Scientist: The target is an actinomycete protein of the alpha/beta hydrolase family, possibly just one domain of it: MARVLGIHGIAQQYKGGPQLTNLWWLAMRGGLEVAGHREVADRLKDSDVRVAFYGDLFRPAGSMAGGGPPYTAADIRPGPERDLLQAWYAQAVEQEPGLGPPEGSMGPGTVAVQVMLEKLLHSKTFAGVARRALVGDLKQVTAFLTDPGIKDRVLERTAAEVTEDTRAVIGHSLGSVVAYEYLARSAPPQVELLITVGSPLGMPNLVFDRLTPAPADGQGAWPGTVARWVNIADKNDTVALRKQLAPLFPPPDGTPPVEDHLVDNGKDPHGIEPHLTSRPAGQALADLL

The starting design is an 80-residue minibinder: MILLEKDFSDLNEMKEFGKKYIEENELTVLGKLSQDDILENGATIIDFYSLSDGTTLVEEVFEDGRLRATVTDEPIEAFI

How does it sit?

Colleague: Nothing here is measured in a lab: the structures are predicted, and each effect is judged by how a computer model rates the interface. The binder's second strand pairs with a target strand, with backbone hydrogen bonds from K32 to target D260 and from S34 to target D260 and L262. Binder L33 and Q35 lie against target L262, and D36 forms a salt bridge with target R279. In the binder's loops, D37 sits near the like-charged target D264, and I80 rests on target Q244.

Scientist: What does the mutation S34Y do?

Colleague: It ranks worse than the start. Serine sits within the strand pairing, against target H261, and with tyrosine the model cannot place the binder reliably. The ring may be too bulky there.

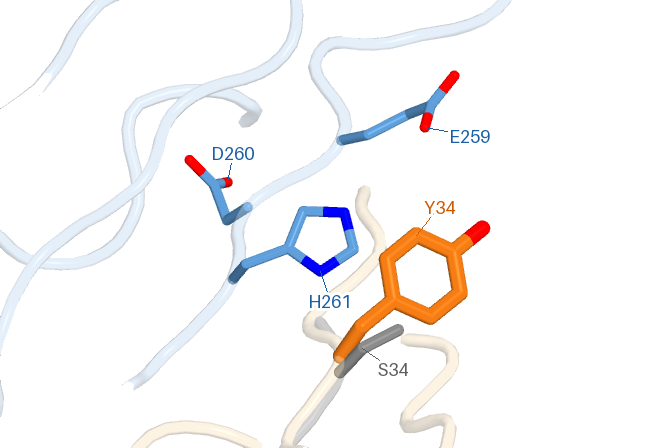
S34Y beside target E259, D260 and H261, with the old side chain gray, the new one orange and target residues blue. In every panel, a dashed line is a polar contact in that particular model; only those that persist from model to model count as bonds in the text.

Scientist: And S34Y together with Q35W?

Colleague: This variant also scores below the start. The serine's strand pairing and the glutamine's contact with target L262 give way to an uncertain placement. Since S34Y does that alone, we can't judge the tryptophan.

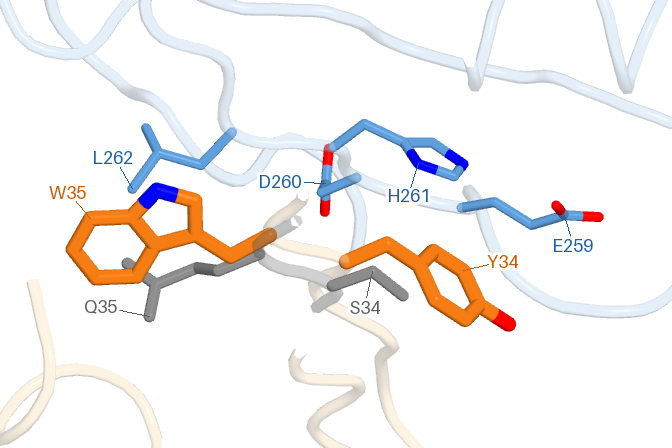
S34Y and Q35W near target E259, D260, H261 and L262.

Scientist: How about L30M?

Colleague: It ranks about the same. Leucine only grazes target A246 and P257, and methionine grazes just P257, so there seems little at stake.

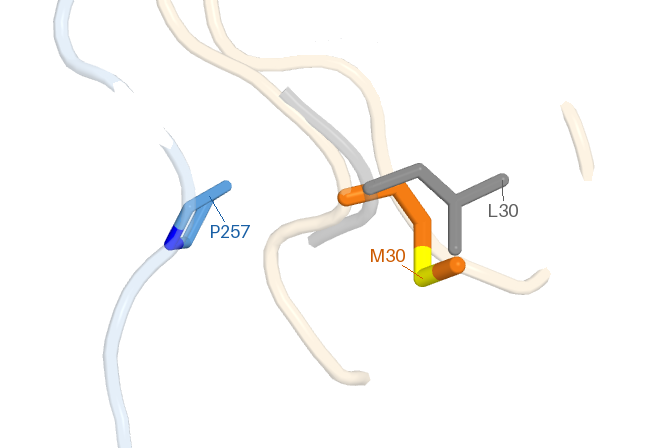
L30M near target P257.

Scientist: What about V29I?

Colleague: No real change. This binder loop residue brushes target P257 with or without the extra carbon.

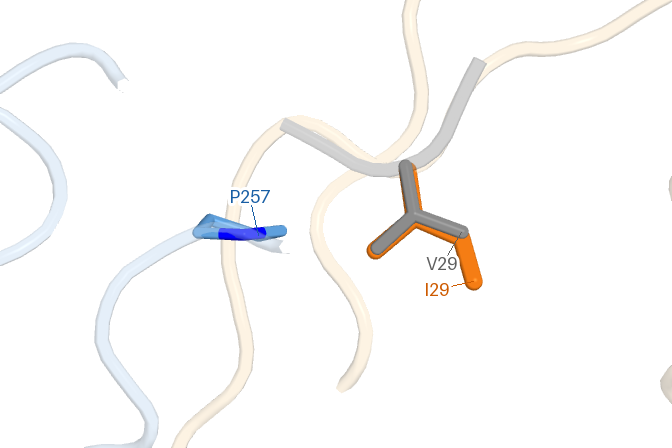
V29I near target P257.

Scientist: What happens with D36H?

Colleague: It ranks better and becomes the working design. The aspartate's salt bridge to target R279 goes, but histidine hydrogen-bonds to target H261, nestles against H261, V263 and P280, and adds a backbone hydrogen bond with L262. A ring that can both pack and hydrogen-bond appears to suit this partly nonpolar pocket. Elsewhere in the binder, D37 takes over the salt bridge, K32 loses its backbone bond, and I80 moves from target Q244 to L262.

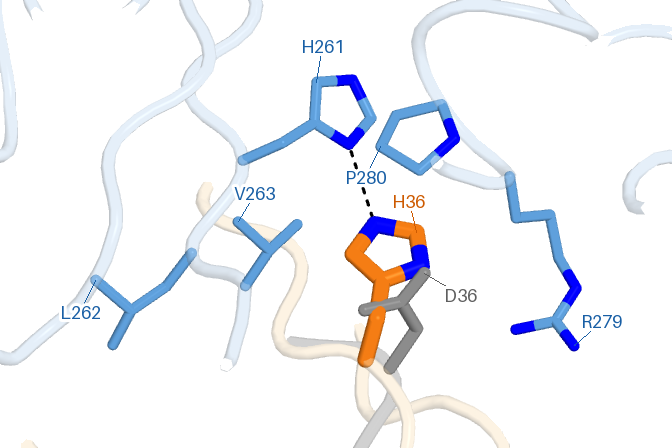
D36H among target H261, L262, V263, R279 and P280.

Scientist: And S34A, on that design?

Colleague: The two score level. Alanine keeps the backbone bonds to target D260 and L262 and the contact with H261, so the serine hydroxyl looks dispensable.

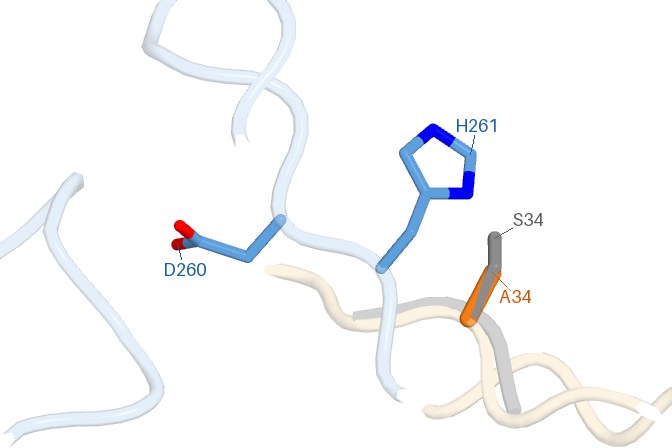
S34A beside target D260 and H261.

Scientist: What does L33F do?

Colleague: It ranks about even with the working design. Phenylalanine retains leucine's contacts with target D260 and L262 and reaches Q244. Binder K32 regains its backbone bond, and I80 returns from target L262 to Q244. The larger hydrophobic group fits, without a clear benefit, so leucine stays.

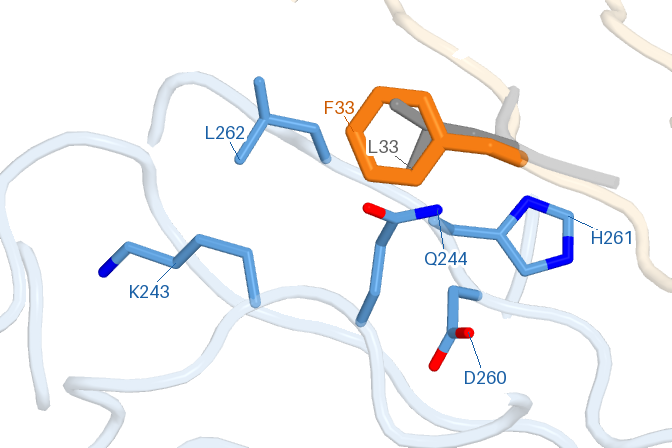
L33F with target K243, Q244, D260, H261 and L262.

Scientist: How do K32N and D37E fare together?

Colleague: The pair ranks worse. Lysine only skims target D260, and asparagine makes similarly faint contact with Q244, V258 and D260. At binder position 37, the salt bridge to target R279 disappears, and the longer glutamate lies near the negatively charged target D264. Repulsion is plausible, but neither mutation is tested alone.

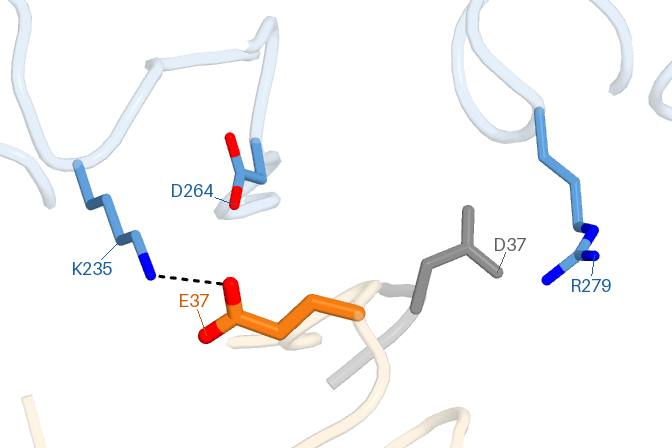
D37E with target K235, D264 and R279.

Scientist: What about Q35L?

Colleague: It scores above the working design and replaces it, carrying D36H along. Both side chains lie against target L262, but leucine offers a wholly nonpolar partner, probably a better match than an amide. Binder K32 recovers its backbone bond to target D260, and L33 reaches target Q244. The improvement comes despite D37 losing its salt bridge and I80 leaving target L262.

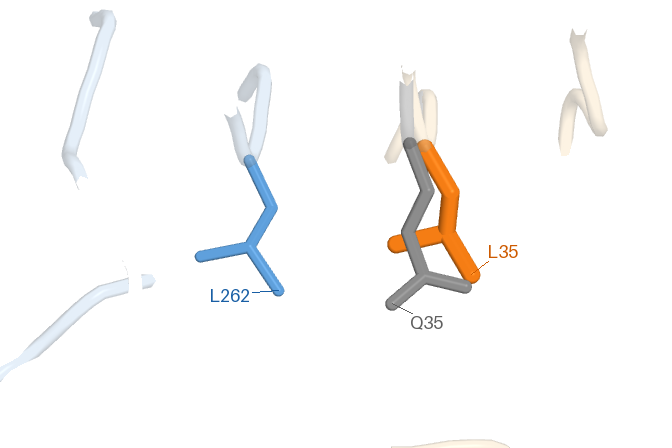
Q35L against target L262.

Scientist: How does S34Y fare with those two mutations in place?

Colleague: It ranks far worse. Serine holds the strand pairing against target D260, H261 and L262, whereas tyrosine again leaves the binding mode unresolved. Improved neighbours apparently make no room for it.

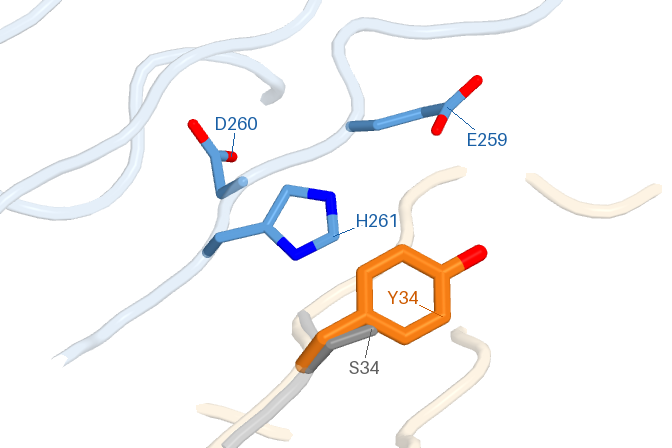
S34Y beside target E259, D260 and H261.

Scientist: And I76V?

Colleague: The ranking is essentially unchanged. Either side chain in this binder loop makes only glancing contact with target Q244, so trimming a carbon seems to cost little.

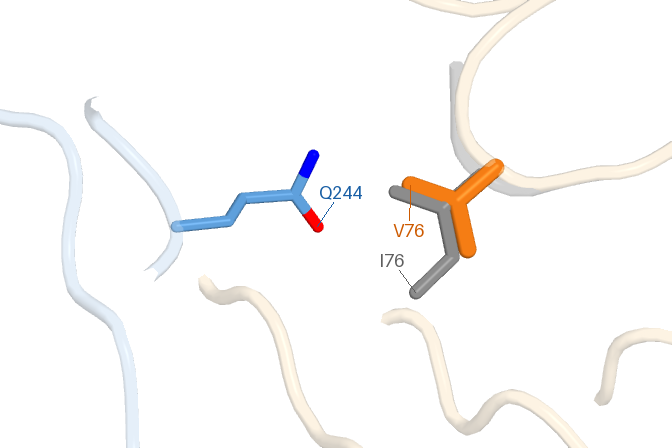
I76V near target Q244.

Scientist: What does V29T do?

Colleague: It scores on a par with the working design. Threonine brushes target P257 just as valine does. With isoleucine also neutral, this spot seems tolerant of modest changes in size or polarity.

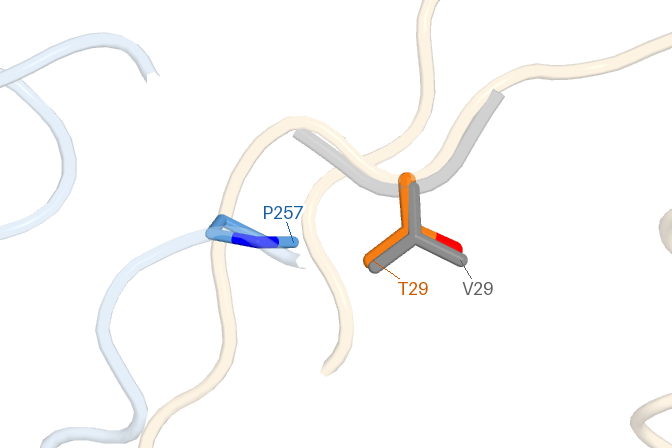
V29T near target P257.

Scientist: How about S34L?

Colleague: That variant falls far below the working design. In place of serine's strand pairing, there is no dependable arrangement of the complex. Alanine is tolerated here, so leucine's size is a likelier problem than its nonpolar character.

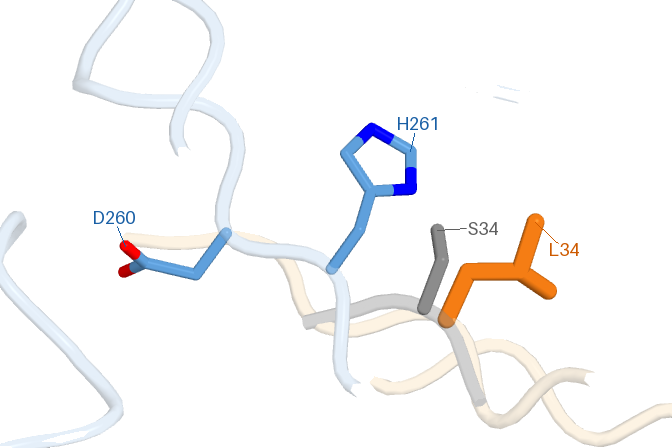
S34L beside target D260 and H261.

Scientist: And S34N?

Colleague: It too ranks far worse. Yet asparagine keeps both backbone bonds and the contact with target H261, and adds a hydrogen bond to H261, while binder E77 gains one to target Q244. The contacts don't explain the drop. Across the variants at this position, though, everything larger than serine does badly, which suggests tight space.

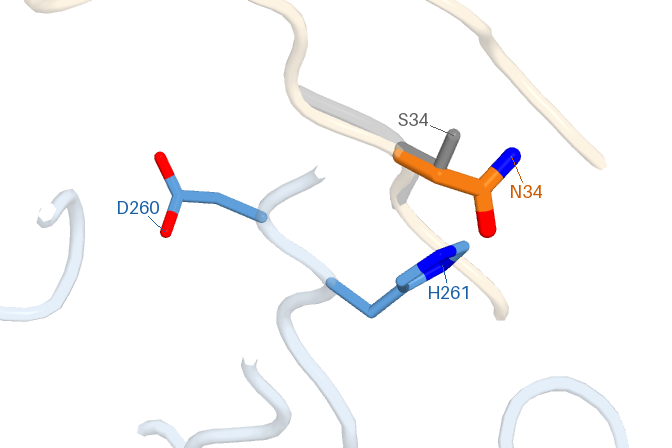
S34N beside target D260 and H261.

Scientist: What happens with L33E?

Colleague: It scores far below the working design. Leucine lies against target Q244 and D260, and with glutamate the model finds no convincing placement. A negative charge beside D260 is probably unwelcome, as is giving up the hydrophobic surface that leucine and phenylalanine both supply.

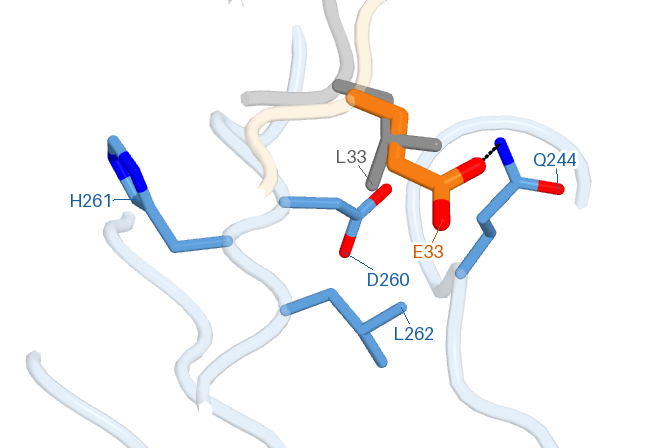
L33E with target Q244, D260, H261 and L262.

Scientist: What about I76F?

Colleague: It ranks worse. Phenylalanine makes fuller contact with target Q244 than isoleucine's light touch, so lost contact there isn't the explanation. Since valine is tolerated, the ring may be awkward for the binder's own loop to accommodate.

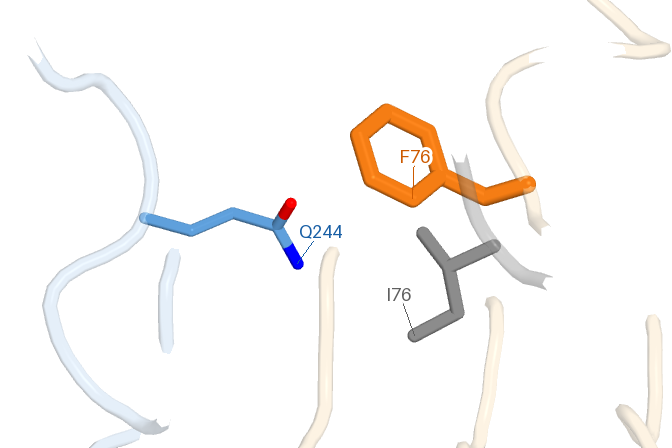
I76F against target Q244.

Scientist: And I46T with S50A?

Colleague: This variant ranks far better and becomes the working design. Both positions lie in the binder's third strand, and neither touches the target consistently, before or after. The new contact is elsewhere, between binder I38 and target V263. The mutations may adjust the binder's fold so that this loop settles closer, but that is an inference, and neither can be credited separately.

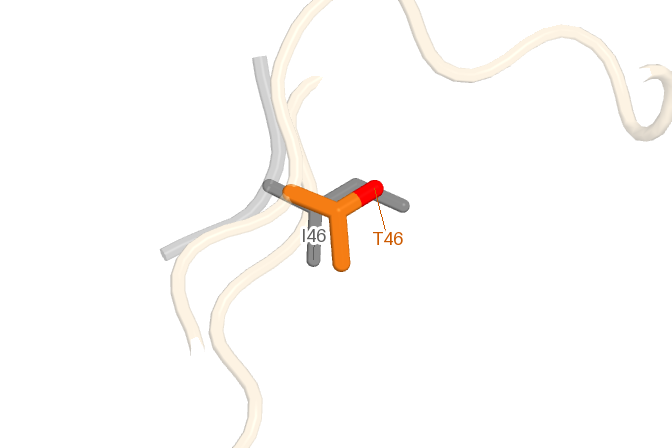
I46T, with no target residue close enough to be drawn.

Scientist: Which design comes out best overall?

Colleague: That one, carrying Q35L, D36H, I46T and S50A: MILLEKDFSDLNEMKEFGKKYIEENELTVLGKLSLHDILENGATITDFYALSDGTTLVEEVFEDGRLRATVTDEPIEAFI

It ranks far better than the start, and its interface is confidently predicted. Binder K32, S34 and H36 make backbone bonds along the target strand, while I38 lies against target K235, L262, V263 and D264.

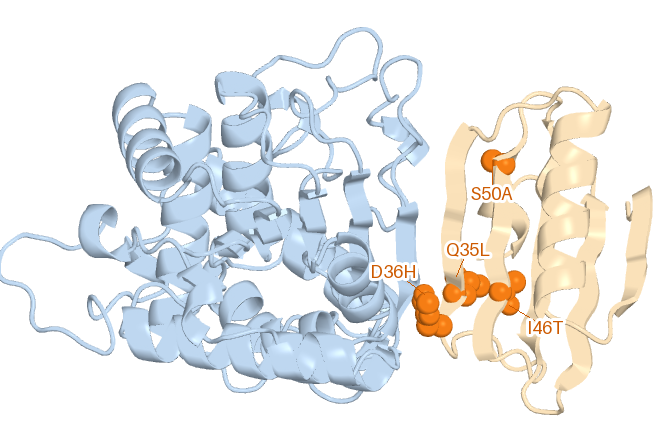
The whole final complex, target pale blue and binder pale orange, with side chains that differ from the start as orange spheres.

Scientist: So what does this target want from a binder?

Colleague: The predictions favor a strand that pairs with target D260 through L262, with binder positions 32 to 36 and the loop residue I38 carrying the interface. Position 33 suits a hydrophobic side chain, leucine or phenylalanine, and position 34 a small one, serine or alanine. Leucine at 35 matches target L262, and histidine at 36 combines hydrogen bonding to target H261 with packing near V263 and P280. The best design also has threonine at 46 and alanine at 50, away from the interface, and it does without a salt bridge to target R279. Binder positions 29 and 30 tolerate conservative changes.

The predictions argue against anything larger than serine at binder position 34, glutamate at 33, phenylalanine at 76, and K32N combined with D37E. An added contact is not enough in itself, since asparagine at 34 and phenylalanine at 76 both gain one and still rank worse.